# Editing a minibinder against a CheR-type methyltransferase domain protein

The starting design was an 88-residue minibinder that lay with two of its helices against a CheR-type methyltransferase domain-containing protein from the Terrabacteria group.

Target sequence, possibly a single domain: MKIYSYPITINNSLYNTAHSRNSVSFGTTYRNYINEKGEEFNTNSWLFRDDLDWKRLVKYENNHFKNLNRVNVIVLASSDGSEEYSKVMSLSENLPEQDAEKFFPIKGYDIDYEMTRASNSGLLNTSLHDRMLLQIYCDDYEKYFKETQEKLIIKGDTPLQKQKTLKATNFIKDKVRFERADMYNVLNKLDDNSNTILMCRNVLGYFEDDKIEKFIKIVSNKLKQESLFIIGEHDTKCSFISRYLNENGFAKVMEHVYKRI

Starting binder: MDVDKKVKKVSEAKSAKEILDIVEEMFEEAGALNDKKREVLEEIRKQSEDDILETLQMILESILNRFKDDDSELVKFVRRILRFLRRL

Predicted starting complex, target first:
């Protein structure tokens, strides 16, 4: 389960502020999910989600890790893989090939079996907005995705927009890995001797405060100094999350991006 | 191309489809279109008037996000049209 963009499970006021700024949904609703409190929300994902400055981010990361041969890139709550694909494309479009290679493969994890099956299929359902973003962020998006007659059916999917299925090329497929896993198990098994870019975007804002606190402490303990933790706009707008990150050994280096100090 | 003239045409447009046509003209004149981009613009054109405007605003915001340090005439046009669309 990746994105809880509607409805908000923690704070209706926070949800309304974050969501109502732009009433048109860019993503598609893939699944409705009811949490332990009986609250409804959905997984929602799209390419180049613009609550990150993708170009600035990958240039920062390249400079920040310039003396390393390998950086471990992990995406939690990866859903259909849109975020991992966006990261590959951002790195490939904005860095020399030899500089980008140290970030691959990007490893995505999701507890949802249906979403993990979808991401592993090498097929991606795209909205019109996804395809526009491909054109904007990529000089030639056919390097990464091609048209196909294949169909991707995601059980329980309730798409908000008409979709067109694209097929990942071998170039981009070879640079991602997708696995079904509980995010806490992923964190527990992190190699704390390696520099990591950990992305967990638009997830924490839906948790109860005590669960957020616990998650942040685990991340703080597992991430090596100079590693990065990247959150989403929904998480950033929750002042508790940003404050607790600052109190637990993180410093903000750009919007939504925190460095383990 | 004269950005002021194109912006004036947008401000005088009587439909979202007309605004889209003017934006497309500017991109064509700037050499920023290919066949795949034209296909996307055609899909946008098939939406309702309100959806065209909302989609166009989102596209222009994304262009600025990628090209915010660019001072080309096209990026100047995009900034001004986006300002206009946000006031609608």
């Amino acid at each position: 389960m990746k994105i809880y963009s509607y409805p908000i499970t923690i704070n209706n006021s926070l949800y309304n502020t974050a969501h109502s700024r732009n009433s048109v949904s860019f993503g598609t609703t893939y699944r409705n999910y009811i949490n332990e409190k009986g609250e409804e929300f959905n997984t929602n994902s799209w390419l180049f989600r613009d609550d990150l400055d993708w170009k600035r981010l990958v240039k920062y990361e390249n400079n920040h890790f310039k003396n390393l041969n390998r950086v471990n890139v992990i995406v939690l709550a990866s859903s259909d893989g849109s975020e991992e694909y966006s990261k590959v494309m951002s790195l490939s479009e904005n860095l020399p090939e030899q500089d980008a290679e140290k970030f691959f493969p990007i490893k995505g994890y999701d507890i949802d079996y249906e979403m993990t099956r979808a991401s592993n299929s090498g097929l991606l359902n795209t909205s019109l907005h996804d395809r526009m973003l491909l054109q904007i962020y990529c000089d030639d998006y056919e390097k990464y995705f091609k048209e196909t007659q294949e169909k991707l059916i995601i059980k329980g999917d309730t798409p908000l927009q008409k979709q067109k299925t694209l097929k990942a090329t071998n170039f981009i497929k070879d640079k991602v890995r997708f696995e079904r896993a509980d995010m806490y198990n992923v964190l527990n098994k992190l190699d704390d001797n390696s520099n990591t870019i950990l992305m967990c975007r638009n997830v924490l804002g839906y948790f109860e405060d005590d669960k957020i606190e616990k998650f942040i402490k685990i991340v703080s303990n597992k991430l090596k100094q100079e590693s990065l933790f990247i959150i989403g706009e929904h998480d950033t707008k929750c002042s508790f999350i940003s404050r607790y990150l600052n109190e637990n050994g993180f410093a903000k280096v750009m919007e939504h991006v925190y460095k383990r100090i | 191309m004269d950005v002021d003239k194109k912006v004036k045409k947008v401000s005088e447009a009587k439909s979202a489809k007309e605004i889209l046509d003017i934006v497309e003209e500017m991109f064509e004149e700037a050499g920023a279109l290919n066949d795949k981009k034209r296909e996307v613009l055609e899909e946008i054109r098939k939406q309702s008037e309100d959806d065209i405007l909302e989609t166009l605003q989102m596209i222009l915001e994304s262009i600025l996000n990628r090209f915010k340090d660019d001072d080309s005439e096209l990026v100047k046009f995009v900034r001004r049209i986006l300002r206009f669309l946000r006031r609608l």

Binder helix 3 ran along target L128, M132 and Q135, with salt bridges to R131, E142 and E147. Helix 4 shared target M132 and also reached F26, H129, I136 and Y137.

Every structure here, and every verdict on binding, was computed rather than measured. A script chose the edits, and each variant was built on the best design so far and compared with it.

## The two contact helices

The first edit was E39P, in helix 3, where the glutamate sat near the like charge of target E147. Predicted affinity went down, and no reliable pose emerged. Proline lacks the backbone NH that a helix uses for hydrogen bonding, so it probably disturbed helix 3.

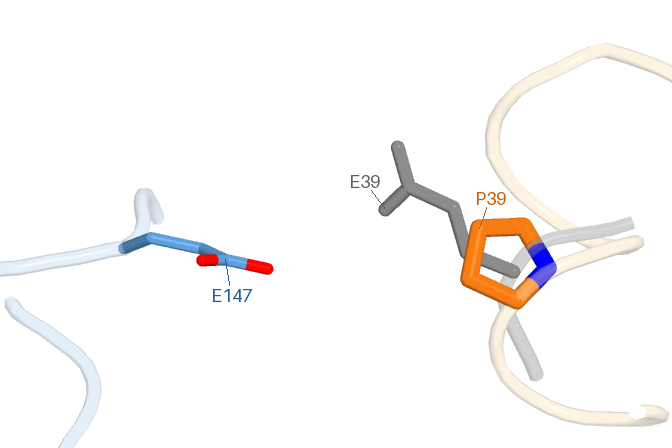
E39P near target E147, with the old side chain in gray, the new one in orange and target residues in blue. Throughout, dashed lines are the polar contacts of just the one model drawn; the text follows the consensus of the predictions, so the two can differ.

I59L changed a helix 4 isoleucine that rested on target M132. Placed in the starting design, it shifted predicted binding favorably and was kept. Leucine touched both M132 and I136 of the target, in a shifted pose that gave up hydrogen bonds from binder K36 and R66. Moving the side chain's branch outward may have fitted this nonpolar patch better.

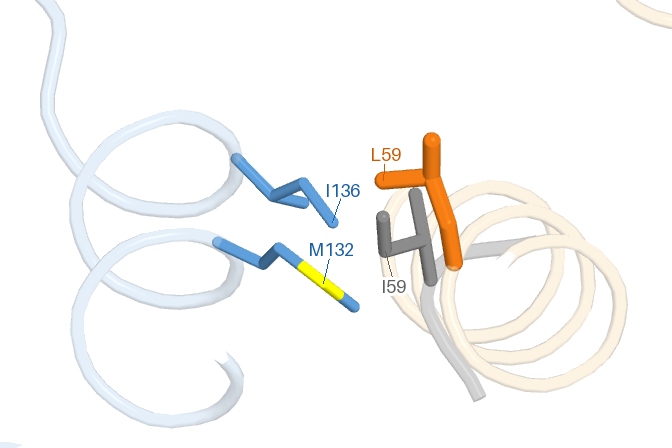
I59L with target M132 and I136.

E61D shortened a helix 4 glutamate that had no steady partner. The change seemed to do next to nothing in the prediction. Aspartate found no partner either, so presumably little was at stake.

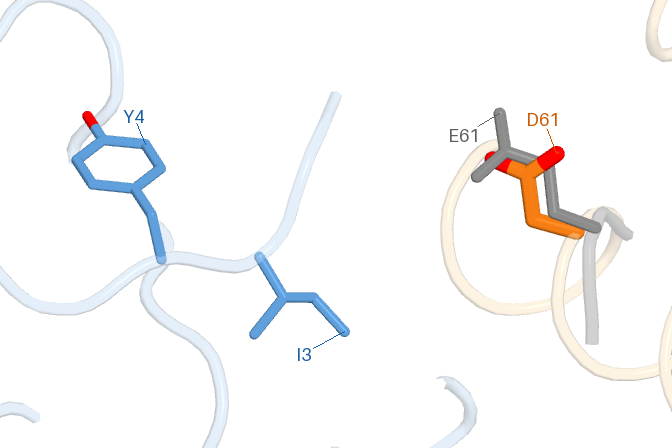
E61D with target I3 and Y4.

K36T and E43W came together in helix 3. The lysine had lain against target Y141 and formed salt bridges with E142 and E147, while the glutamate touched L128 and paired with R131. Here predicted binding suffered badly, and the binder could not be placed with confidence. Neither new residue could form those salt bridges, a likely cost, though the blame could not be divided.

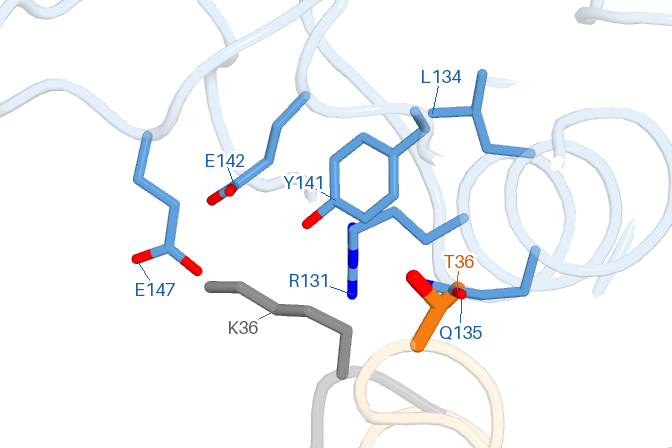
K36T, laid onto the earlier design's pose, with target R131, Q135, Y141, E142 and E147.

K37H replaced a helix 3 lysine that leaned on target Q135. As I read the prediction, this was a large loss for binding. Histidine still touched Q135, so the contacts did not explain the drop.

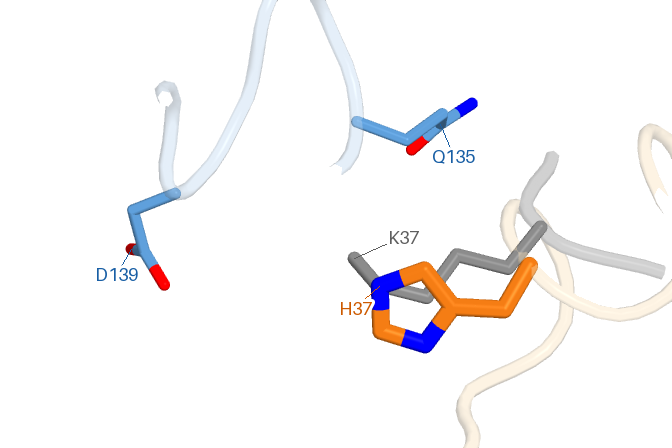
K37H with target Q135 and D139.

The next variant combined K37R with E43W, replacing the lysine on target Q135 and the glutamate paired with target R131. Computed affinity fell. In a different pose, the arginine had no lasting contact, and the tryptophan lay across target R131, M132 and Q135. The added bulk may not have repaid the lost salt bridge, but either edit could have been responsible.

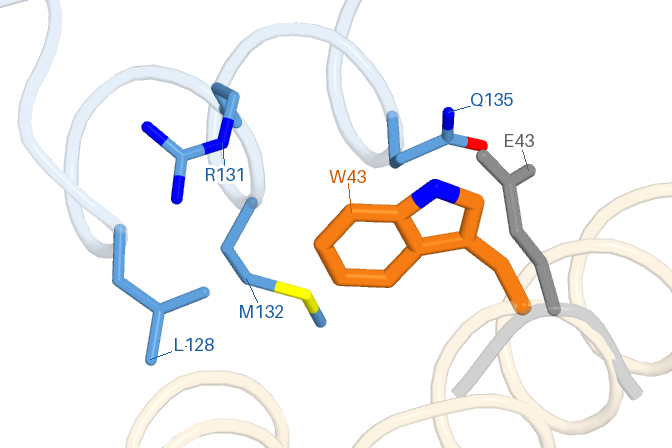
E43W, with the old binder laid onto the new pose, beside target L128, R131, M132 and Q135.

K37M also replaced the lysine against target Q135. In the best design so far, it moved predicted binding in the right direction and was carried forward. Methionine kept the Q135 contact, although binder I44 slipped off target M132. A slim, uncharged chain may have suited this spot better than a charged chain or a ring.

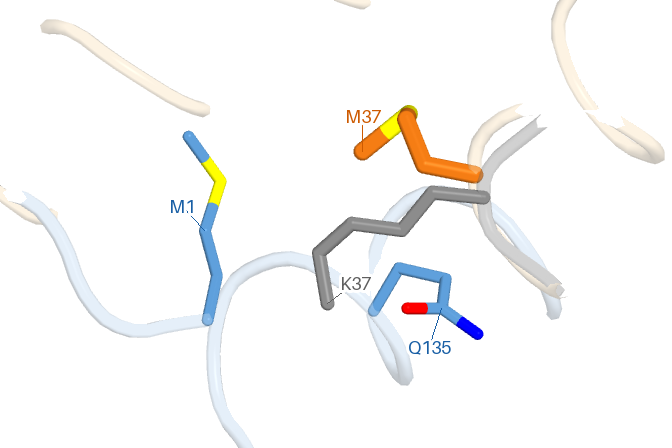
K37M, with the old binder laid onto the new pose, beside target M1 and Q135.

## Helix 4 and the binder's C-terminal end

E61Q removed the charge from a glutamate that now grazed target R21. It seemed to make little difference to modelled binding. Glutamine held no steady contact, and the brush with R21 had probably been worth little.

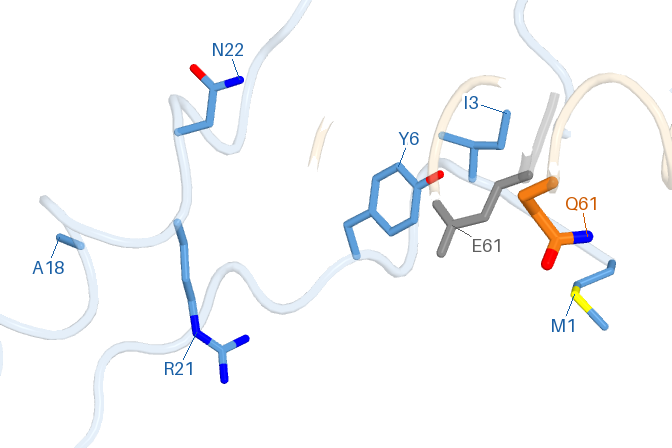
E61Q with target residues including A18, R21 and N22.

D70T lay in the loop after helix 4, where the aspartate had no regular contact with the target. Predicted binding was essentially unaffected. Threonine only skimmed target I3, S5 and I8, apparently too lightly to matter.

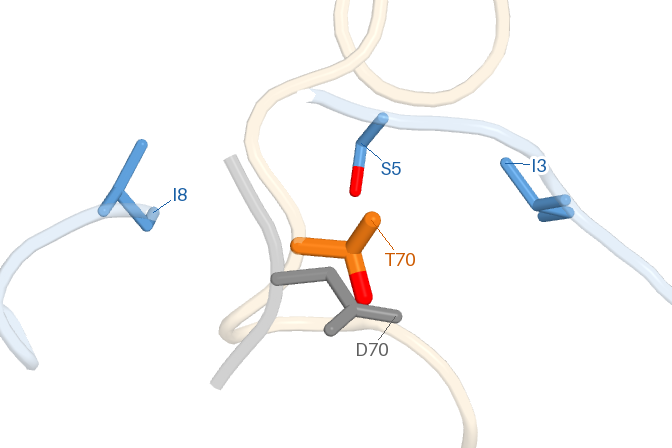
D70T with target I3, S5 and I8.

N65F in helix 4 arrived with R86Q in helix 5. The asparagine had just brushed target D50 and Y137, and the arginine had no steady partner. I read the pair as a predicted gain, and both edits stayed. Phenylalanine settled against target D50, L52 and D53, while glutamine grazed S5. A ring covering the leucine and its neighbors' carbon atoms was a plausible reason, but neither edit was tested alone.

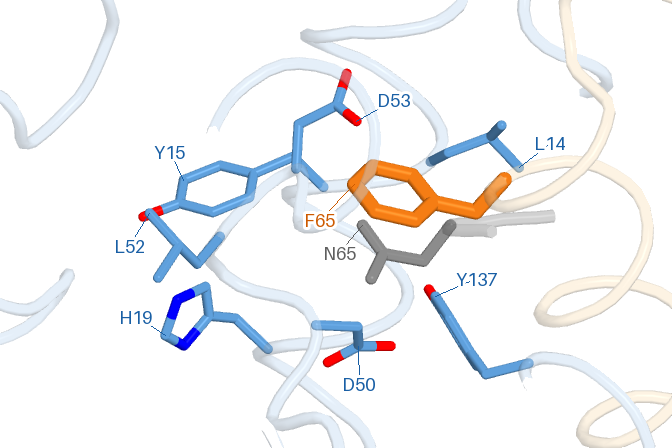
N65F with target residues including D50, L52, D53 and Y137.

E39A was paired with E61I. Binder E39 still sat near target E147, while E61 by now touched target Y4 and formed a salt bridge with R21. Predicted affinity dropped sharply. Alanine made no stable contact, isoleucine touched target L14, and binder K36 lost its salt bridge to E147. The lost charge pairs may have contributed, as may isoleucine's branching close to the helix backbone.

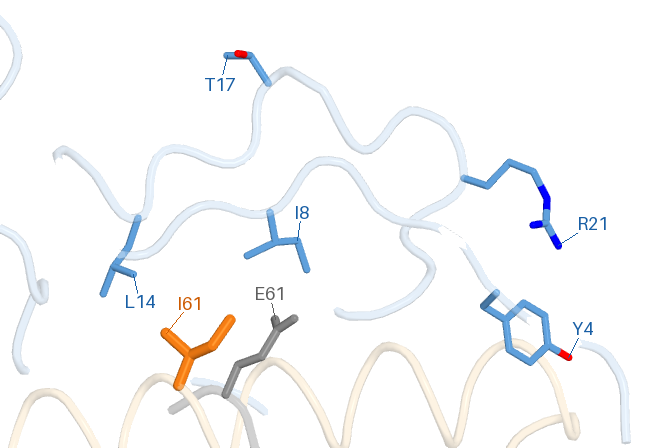
E61I with target Y4, I8, L14, T17 and R21.

L88R changed the binder's terminal residue, which had no steady hold on the target. Added to the best design so far, it left predicted binding about where it was. Arginine also stayed unengaged, which probably explained the result. The pose shifted, and binder N34 lost a hydrogen bond it had been making to target Q135.

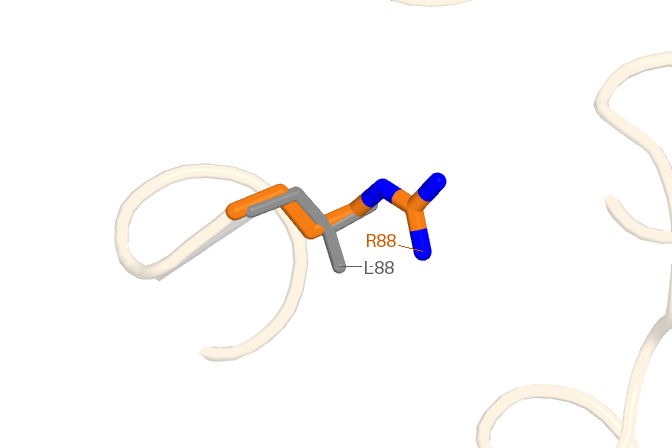
L88R, with the old binder laid onto the new pose and no target residue close enough to draw.

T55M lengthened a helix 4 threonine that lightly touched target L128 and M132. The change seemed to hurt a great deal in the prediction. Methionine pressed on target L128, binder I44 regained target M132, and the N34 hydrogen bond disappeared. L88R had shed that bond harmlessly, so crowding by the longer side chain was perhaps the better explanation.

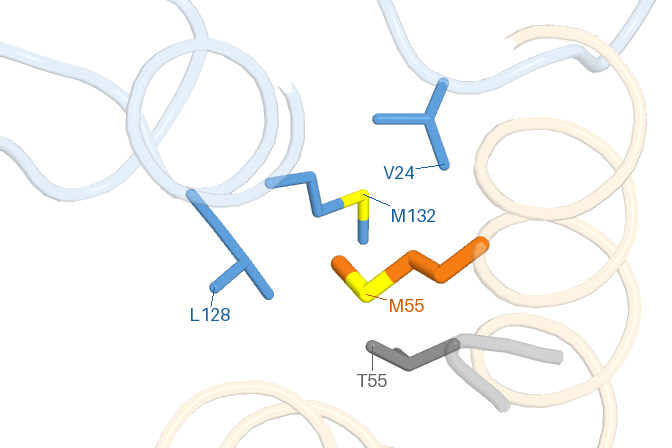
T55M with target V24, L128 and M132.

Q86K put a positive charge back in helix 5, where the glutamine grazed target S5. On this edit, computed binding hardly moved. Lysine made no lasting contact, which suggested that position 86 mattered little in this pose.

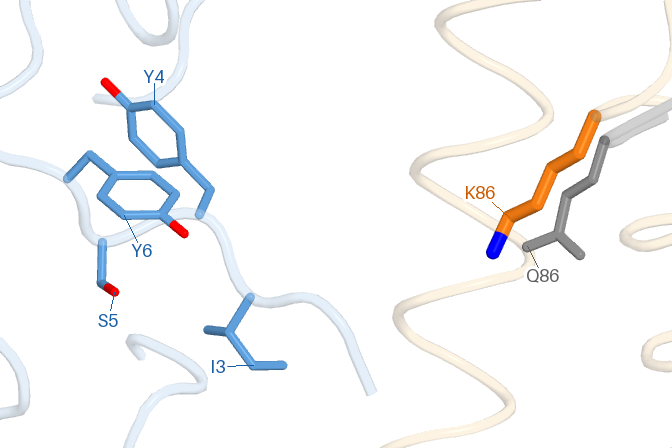
Q86K with target I3, Y4, S5 and Y6.

## The central face, around target M132

E61W and S62Y placed aromatic rings side by side on helix 4. The glutamate had touched target Y4 and paired with R21, and the serine had barely reached target H129, L133 and I136. To my eye the prediction showed a gain, and both edits were adopted.

Tryptophan lay on target L14, Y15 and A18 and hydrogen bonded to D50. Tyrosine nestled among target D50, H129, M132, L133 and I136, with a hydrogen bond to H129. Binder I44 returned to target M132, while L59 left target I136. The rings probably filled unused space while satisfying polar neighbors, though their shares could not be separated. The salt bridge to target R21 was evidently dispensable in this combination.

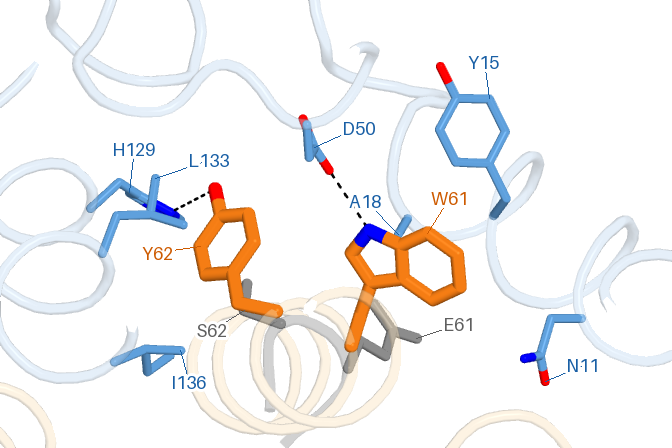
S62Y and E61W with target residues including Y15, A18, D50, H129, L133 and I136.

Q57L changed a helix 4 glutamine with no steady target contact. Predicted affinity declined. Leucine found no partner either, and as the pose shifted, binder T55 gained target M132 while I44 and N34 lost their contacts. The cause was unclear, though an exposed nonpolar side chain would have had little to offer.

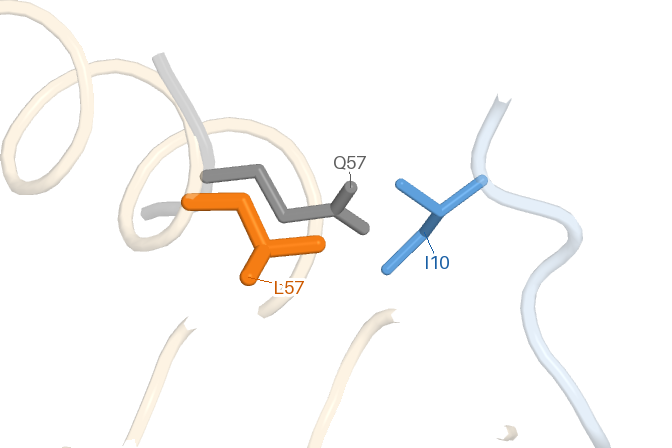
Q57L with target I10.

I44L and L59A changed two residues, on helices 3 and 4, that both rested on target M132. Placed in the best design so far, they shifted predicted binding strongly for the worse, and no trustworthy pose remained. Alanine probably left a gap beside the methionine, although the reshaping at position 44 may also have counted.

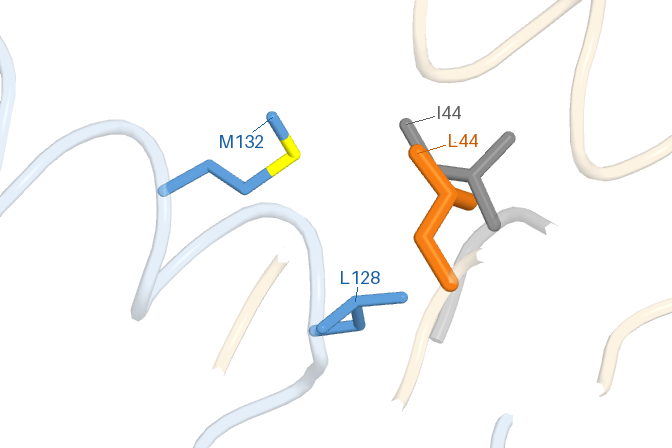
I44L with target L128 and M132.

## What the target wants

The best design overall carried K37M, I59L, E61W, S62Y, N65F and R86Q. It was predicted to bind far better than the start, with a confidently modelled interface.

Final binder: MDVDKKVKKVSEAKSAKEILDIVEEMFEEAGALNDKMREVLEEIRKQSEDDILETLQMLLWYILFRFKDDDSELVKFVRRILRFLQRL

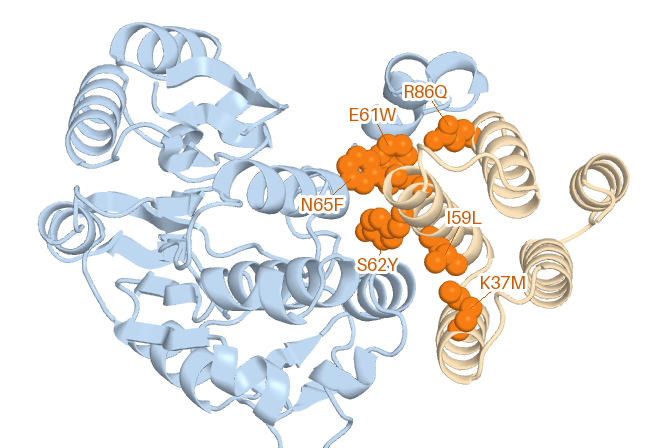
The final complex, with the target in pale blue, the binder in pale orange and the side chains that differ from the start as orange spheres.

The predictions favored a nonpolar center, with binder V40, I44 and L59 around target M132, I63 on target I136, and M58 against target A18, F26 and H129. Beside it, they favored aromatic side chains on helix 4. Binder W61 and Y62 combined broad packing with hydrogen bonds to target D50 and H129, and F65 covered target L52. Each of these rings arrived in a double edit, so their individual worth remained uncertain.

At the rim, the predictions favored methionine at binder position 37 against target Q135, and keeping the charge pairs of binder K36 with target E142 and E147 and of binder E43 with target R131. Binder positions 70, 86 and 88 tolerated the edits tried, although Q86 ended up against target L14 and T17.

They argued against proline at binder position 39, histidine at 37, methionine at 55 and leucine at 57. Double edits also cautioned against shrinking L59, putting tryptophan at 43, or combining E39A with E61I. Added bulk seemed to pay only where the target had room for it and a matching surface.